# Designing a minibinder for a Streptomycetaceae zinc ribbon domain-containing protein

The target, a zinc ribbon domain-containing protein from Streptomycetaceae: MSAVDAVDAVSVPGAGGAVAALEAPPVPCPLCRVPADPVTLRCPSCREDLSVLFRLRYAGRIDYNRALEALAAGEGPLALGLLHRAVAAEPGLRPARDLLESLGGAGPEGGEPVGREGDTP

The starting binder: MEDKVEELYEEMKAEFKREAAGAIPDEIIEIVVDIMGELREKLKRAIGSNSPEGRREFRRLMRRALKEILKLVEEMMQ

Co-folded model of the target and the binder:
């Protein structure tokens, strides 16, 4: 139960959920200059795969979701690194901040801002 | 032939990498180059010709597309 307060993935275009009305700006197709479809990650006009452009736009949210995958795989250090990157890229991403705090990675209770219990890098 | 369009593409890719070096993180440069490669394939099919006119159109459309991609990169780097 320990680090589960905000384990749900956040909406990212192409992550298998609807992403309409997200606060992030649309991703335009570089050939057609129309917004790409956030469900398929493709241009609706020329069908070009624009997934890597969505990765750029949503980098913080993608890192957060990858942190959840890392936790599910038992890779705690990787997850902490990804959470730190997610918060750096999108400071207002509350699920990432909450999860990072729950894991004690960014701010242990003792007032140590770094990693392990009482160890300083 | 393919060599001429491929030569043009390689020139455009090299120019982008040169201008982006030091200004754009290497990871992002790789992403932009990956997209350029995908667009190369689509443009080659759409133009269908390795004529001087076809190469001119390839250059025009690729340059325009790169400009659109770099707008997105610029917004992300803020």
């Amino acid at each position: 139960m320990s680090a589960v307060d905000a384990v749900d993935a956040v909406s990212v275009p192409g992550a298998g959920g609807a992403v309409a009305a997200l606060e992030a700006p649309p991703v335009p197709c570089p050939l057609c200059r129309v917004p790409a479809d956030p469900v398929t990650l493709r241009c609706p006009s020329c069908r070009e795969d624009l997934s890597v452009l969505f990765r750029l736009r949503y980098a913080g949210r993608i890192d957060y979701n990858r942190a959840l995958e890392a936790l599910a795989a038992g890779e705690g250090p990787l997850a902490l690194g990804l959470l730190h990157r997610a918060v750096a890229a999108e400071p207002g991403l509350r699920p990432a901040r909450d999860l990072l705090e729950s894991l004690g990675g960014a701010g242990p209770e003792g007032g140590e801002p770094v990693g392990r219990e009482g160890d300083t890098p | 032939m393919e060599d001429k369009v491929e030569e043009l593409y390689e020139e455009m890719k090299a120019e982008f990498k040169r201008e982006a070096a030091g200004a754009i993180p290497d990871e992002i440069i790789e992403i932009v180059v990956d997209i350029m490669g995908e667009l190369r394939e689509k443009l080659k099919r759409a133009i269908g010709s390795n004529s001087p006119e076809g190469r001119r159109e390839f250059r025009r459309l690729m340059r325009r597309a790169l400009k659109e991609i770099l707008k997105l990169v610029e917004e992300m780097m803020q």

Every structure and every change in binding described here is computed, not measured.

## 1. L61R + E68D + M76A

Does a binder with L61R + E68D + M76A hold the target as well as the start does? Yes, about as well in the prediction, but neither settles into a reliable position. These replacements in the binder's third helix leave no dependable contacts to compare, and the start remains the working design.

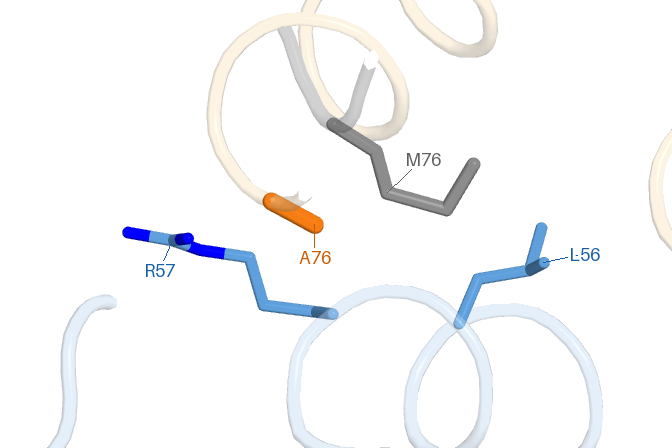
M76A near target L56 and R57, with the old side chain gray, the new one orange and target residues blue. Only one of the repeated predictions is pictured each time, with dashes for its possible hydrogen bonds; the text counts only contacts that most of the models share.

## 2. L39W + A65W + M76E

If the binder carried L39W + A65W + M76E, would binding get stronger? No, it is predicted to weaken. Tryptophans enter the second and third helices along with a new negative charge, but the placement stays uncertain and no single replacement can be blamed.

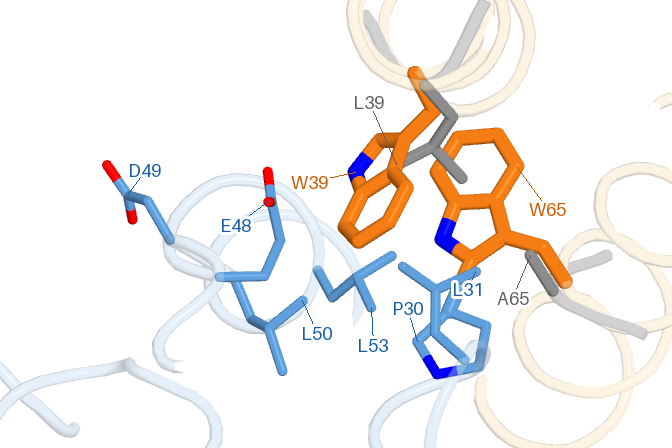
L39W + A65W near target P30, L31, E48 and L53, with the old binder laid onto the new pose.

## 3. K42Y

Does K42Y raise predicted binding? It doesn't; it lowers it. The binder's second helix trades a positive charge for an aromatic ring. With no trustworthy pose before or after, contacts cannot explain the decline.

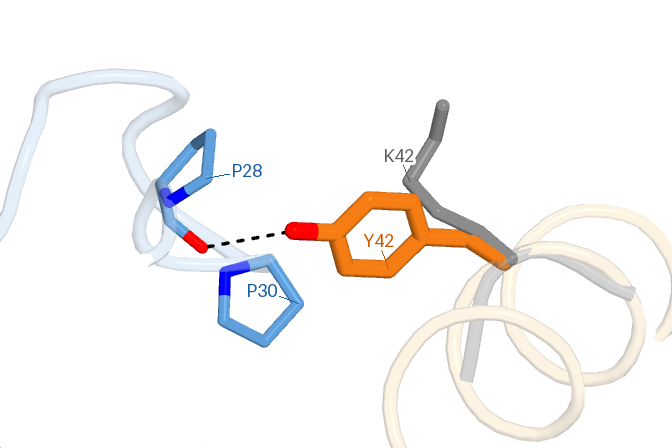
K42Y near target P28 and P30, with the old binder laid onto the new pose.

## 4. A65E + I69F + L72E

Does the A65E + I69F + L72E variant hold on as well as the start? No, less well in the model. Its third helix gains a ring and swaps two nonpolar side chains for acids. It too finds no definite site, so the cause is unclear.

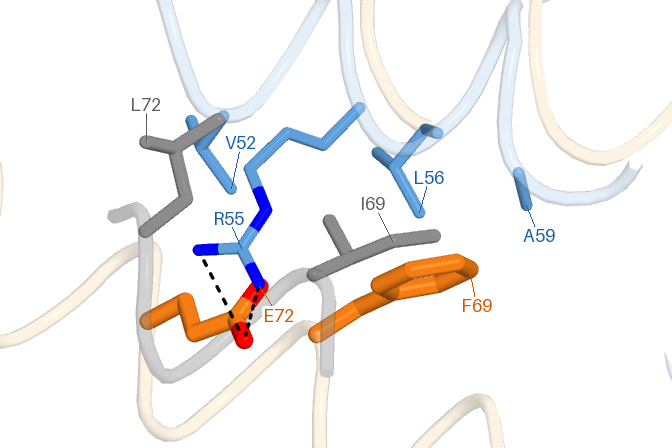
I69F + L72E near target V52, R55, L56 and A59, with the old binder laid onto the new pose.

## 5. A65W

Would A65W alone strengthen binding? Yes, the predicted gain is large, and this becomes the working design. The binder now has a defined position, with W65 lying against target P30, E48, L50, V52 and L53. The broad indole ring probably anchors it by covering a largely nonpolar patch that alanine is too small to fill. Variant 2 also carried W65, so L39W, M76E or both apparently cancelled the benefit there.

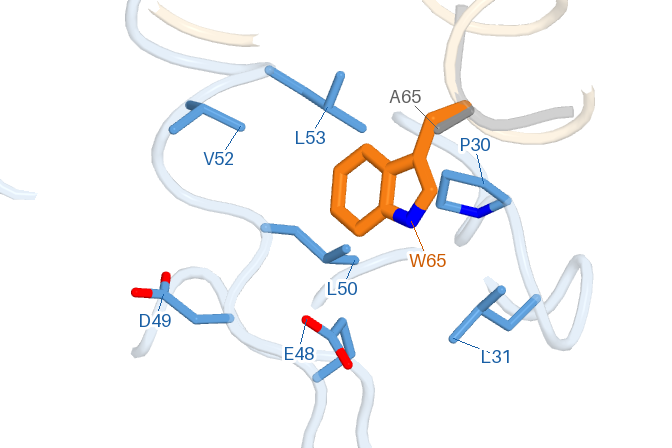
A65W near target P30, E48, L50, V52 and L53, with the old binder laid onto the new pose.

## 6. L72Y

Does L72Y improve binding? It doesn't; the prediction falls sharply. Binder L72 rests on target L53 and L56. Tyrosine keeps these and adds V27 and R57, while binder R64 and M76 pick up target P30 and A89. Added contacts do not account for a loss, though the ring may fit less comfortably than leucine.

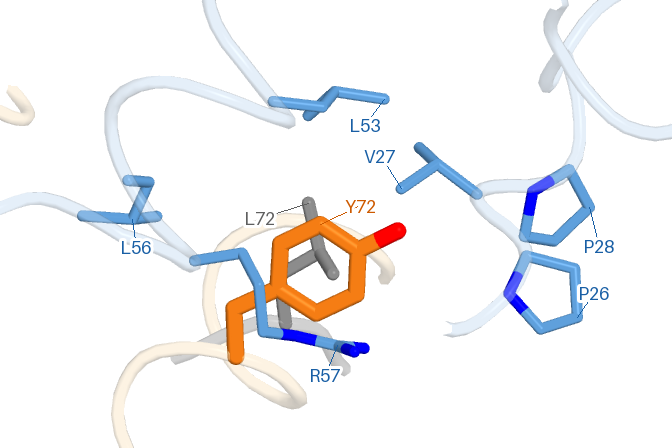
L72Y near target V27, L53, L56 and R57.

## 7. L72F

Does the L72F variant keep the working design's grip? No, its modelled hold is far weaker. Leucine's packing on target L53 and L56 gives way to an uncertain pose. Phenylalanine has no hydroxyl, which suggests that the ring itself was the trouble with tyrosine.

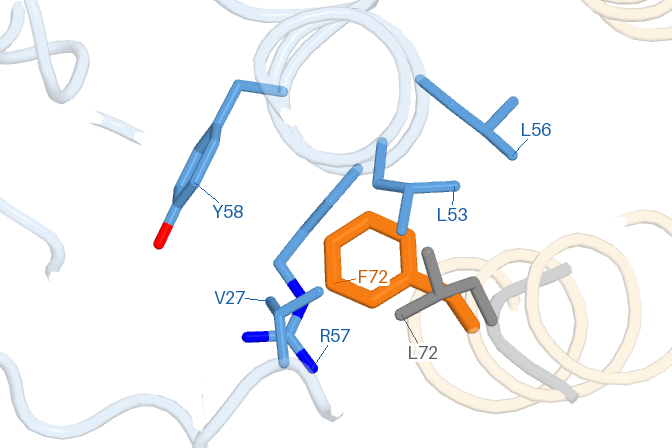
L72F near target V27, L53, L56 and R57, with the variant laid onto the earlier design's pose.

## 8. M1P + I31Q + M76R

With M1P + I31Q + M76R, would binding get stronger? Yes, it is predicted to, and all three enter the working design. Binder M76 lay against target L56 and R57, whereas R76 hydrogen-bonds to the backbone of L56 and A89, a job suited to its long reach and hydrogen-donating tip. Binder Q31 keeps isoleucine's contact with target L56 but loses A59. Position 1 has no lasting contact either way.

Elsewhere, binder I35 and I69 gain target L53, and L72 gains V27. Binder E27 and I28 leave target R85 and A89, and E38 loses its salt bridge to R55. The new hydrogen bonds may help, but the gain belongs to the combination.

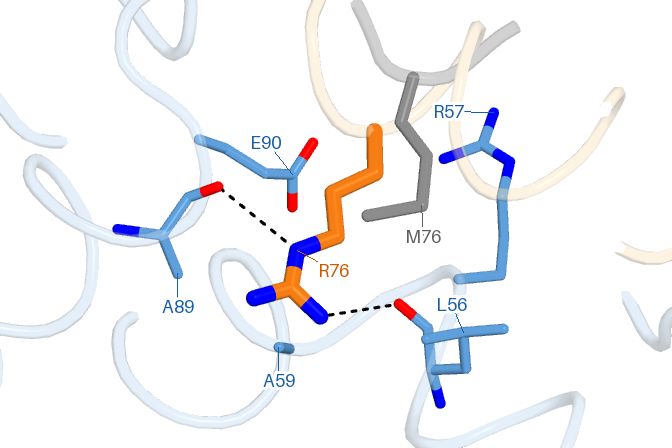
M76R near target L56, R57, A59, A89 and E90.

## 9. R64Q

Does R64Q raise binding? It doesn't; computed binding drops steeply. Binder R64 sits near the like-charged target R33, so a neutral residue might seem welcome. But R64 also hydrogen-bonds to the backbone of target P30, and with the shorter glutamine the pose becomes unreliable. That bond probably outweighs the repulsion.

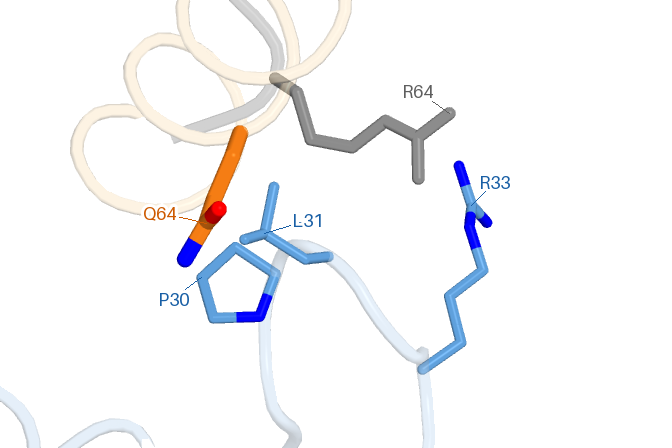
R64Q near target P30, L31 and R33, with the variant laid onto the earlier design's pose.

## 10. I35F

Does the I35F variant hold on as well as the working design? No, far less well in the prediction. From the binder's second helix, I35 meets helical target residues V52, L53 and L56. Phenylalanine loses L56, although binder K42 gains packing against target E48. A flat ring seems to match this aliphatic surface less well than a compact, branched chain.

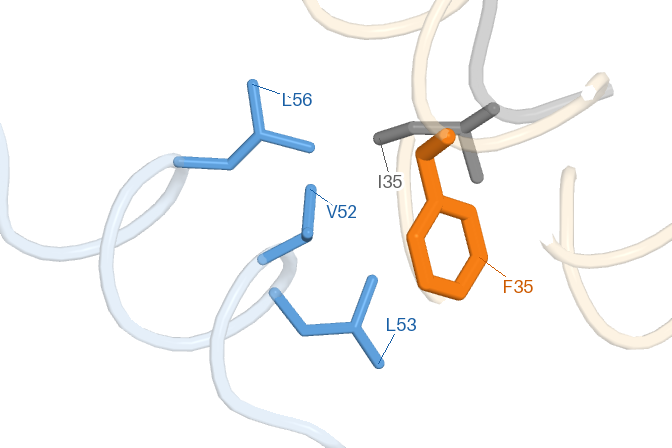
I35F near target V52, L53 and L56.

## 11. L72V

If the binder carried L72V, would it bind more tightly? No, it is expected to bind much more weakly. Binder L72 now touches target V27, L53 and R57, and with valine no convincing pose remains. One carbon shorter, valine may fail to span that space.

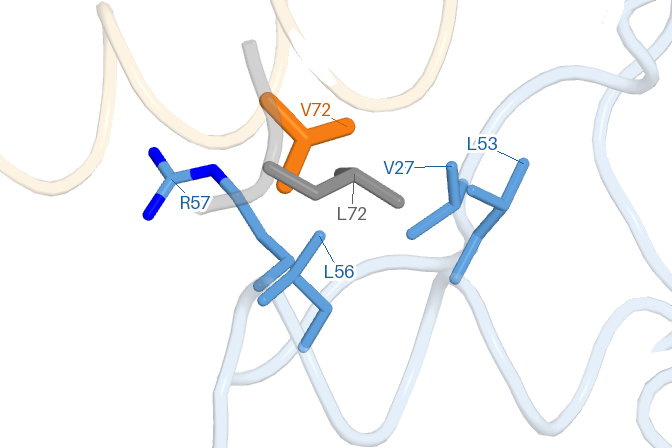
L72V near target V27, L53, L56 and R57.

## 12. L72I

Does L72I increase predicted binding? It doesn't; it greatly reduces it. Isoleucine keeps target L53 and R57 but exchanges V27 for L56. Binder I35 also loses target L53, and R76 its bond to A89. Since isoleucine is the same size as leucine, the four replacements tried here on the docked binder point to a need for leucine's particular shape.

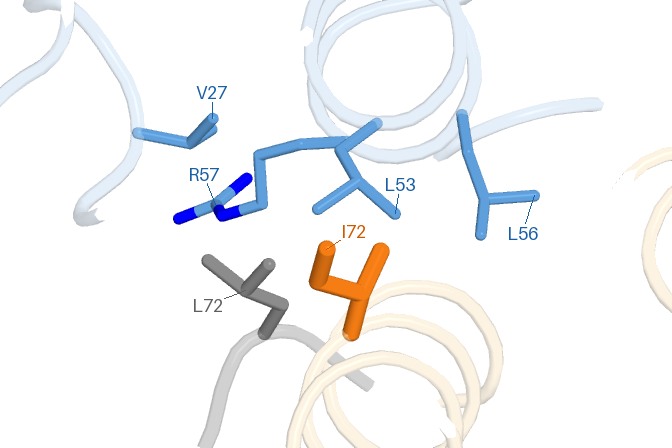
L72I near target V27, L53, L56 and R57.

## 13. E75N

Does the E75N variant hold the target as firmly as before? No, the predicted hold is much weaker. Binder E75 lies along target R57 and forms a salt bridge with it, while asparagine only grazes it. Both the reach and the negative charge are gone, and either could matter.

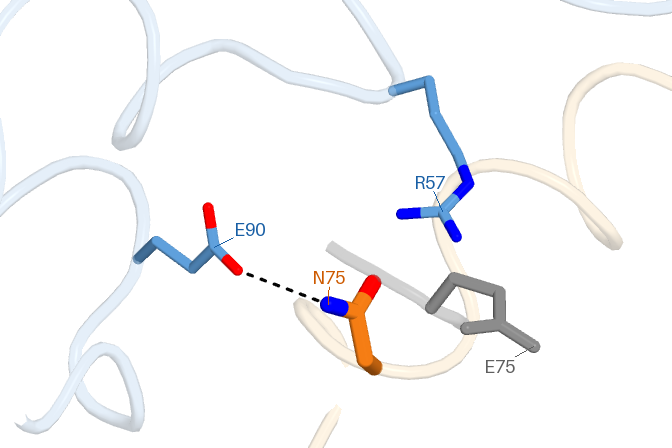
E75N near target R57 and E90.

## 14. Q31E + E75Y + R76M

Would Q31E + E75Y + R76M strengthen binding? No, the model has it weakening. Binder position 31 trades contact with target L56 for a negative charge near target D63. Y75 packs against target P25 and R57 without the salt bridge, and M76 rests on L56 and R57 without arginine's backbone bonds.

Binder I28 and I69 gain target A89 and L56, while I35 loses L53 and L72 loses V27. Poorer polar pairing is a plausible cause, but no one replacement is isolated.

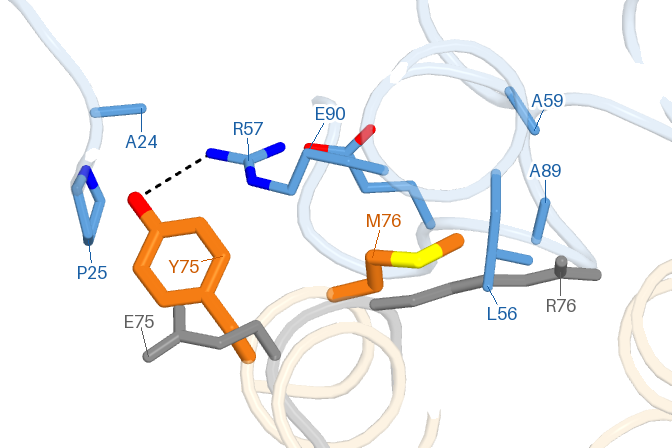
R76M + E75Y near target P25, L56, R57 and A89.

## 15. R76G

Does R76G raise binding? It doesn't; predicted binding falls a long way, and the placement becomes doubtful. Glycine has no side chain to reach the backbone of target L56 and A89, and it may also loosen the end of the binder's helix.

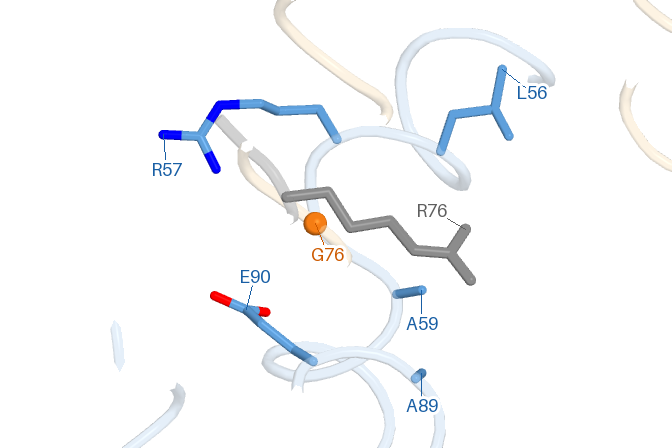
R76G near target L56, R57, A59, A89 and E90.

## 16. R64H + E75I + Q78F

Does the R64H + E75I + Q78F variant hold on as well as the working design? No, it is predicted to hold far less well, with no settled pose. It replaces the arginine bonded to target P30, the glutamate paired with R57 and a terminal glutamine that just brushes G92. Variants 9 and 13 make the first two the likelier causes, though their shares are unknown.

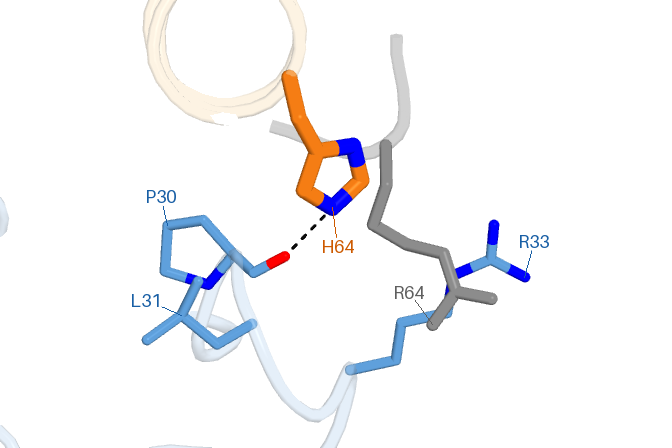
R64H near target P30, L31 and R33.

## 17. R76F

If the binder carried R76F, would binding get stronger? No, it would weaken greatly in the prediction, and the pose becomes uncertain. Phenylalanine's ring cannot hydrogen-bond to the backbone of target L56 and A89. Methionine supported a defined pose without those bonds, so a long, flexible side chain may matter here too.

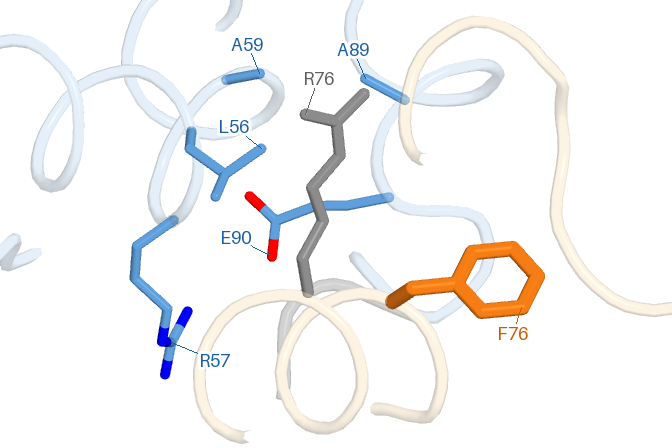
R76F near target L56, R57 and A89, with the variant laid onto the earlier design's pose.

## 18. L61W

Does L61W raise binding? It doesn't; predicted binding is about flat. Binder L61 hardly reaches target L31, and tryptophan does pack against it, but this loop contact appears to add little. The working design stays as it is.

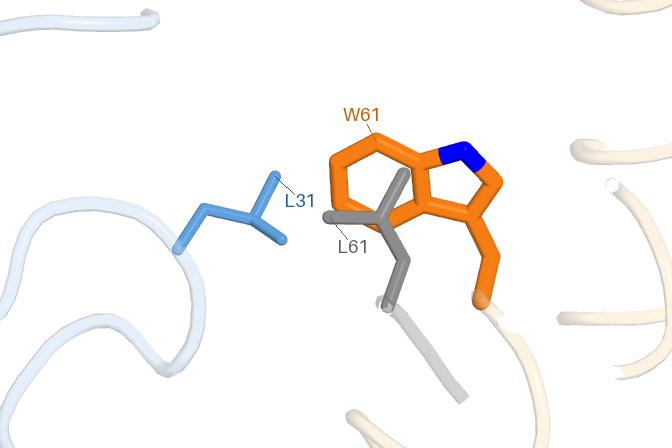
L61W near target L31.

## What does this target want from a binder?

The best design is variant 8, which carries M1P + I31Q + A65W + M76R. It is predicted to bind far better than the start, through a confidently modelled interface.

Its sequence: PEDKVEELYEEMKAEFKREAAGAIPDEIIEQVVDIMGELREKLKRAIGSNSPEGRREFRRLMRRWLKEILKLVEERMQ

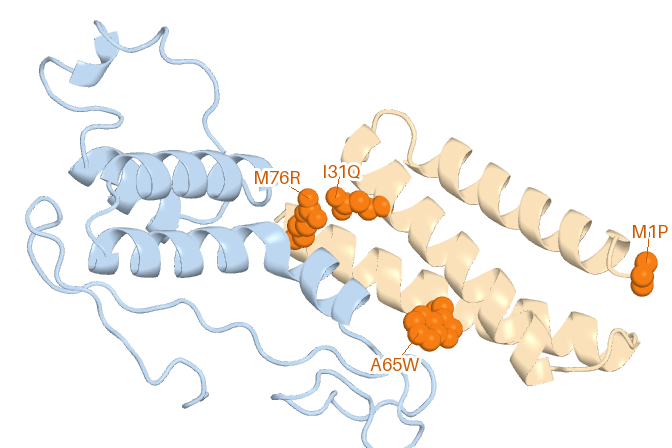
The whole final complex, with the target pale blue, the binder pale orange and side chains that differ from the start as orange spheres.

The predictions favor a nonpolar core supplied by the binder's second and third helices. Tryptophan at 65 covers target P30, E48, L50 and L53. Isoleucine at 35 meets target V52, L53 and L56, and leucine at 72 fits among V27, L53 and R57. Binder Q31, E68 and I69 add packing on target L56, P30 and L53, respectively, though none was tested alone.

Around that core, they favor long, charged side chains. Arginines at binder positions 64 and 76 reach the target's backbone, at P30 and at L56 and A89. Binder E75 forms a salt bridge with target R57, and K42 with E48.

They disfavor rings at binder positions 35, 72 and 76, valine or isoleucine at 72, and shorter, uncharged residues at 64, 75 and 76. Extra bulk at 61 brings no clear benefit, and throughout, the fit of a side chain seems to matter more than how much of the target it touches.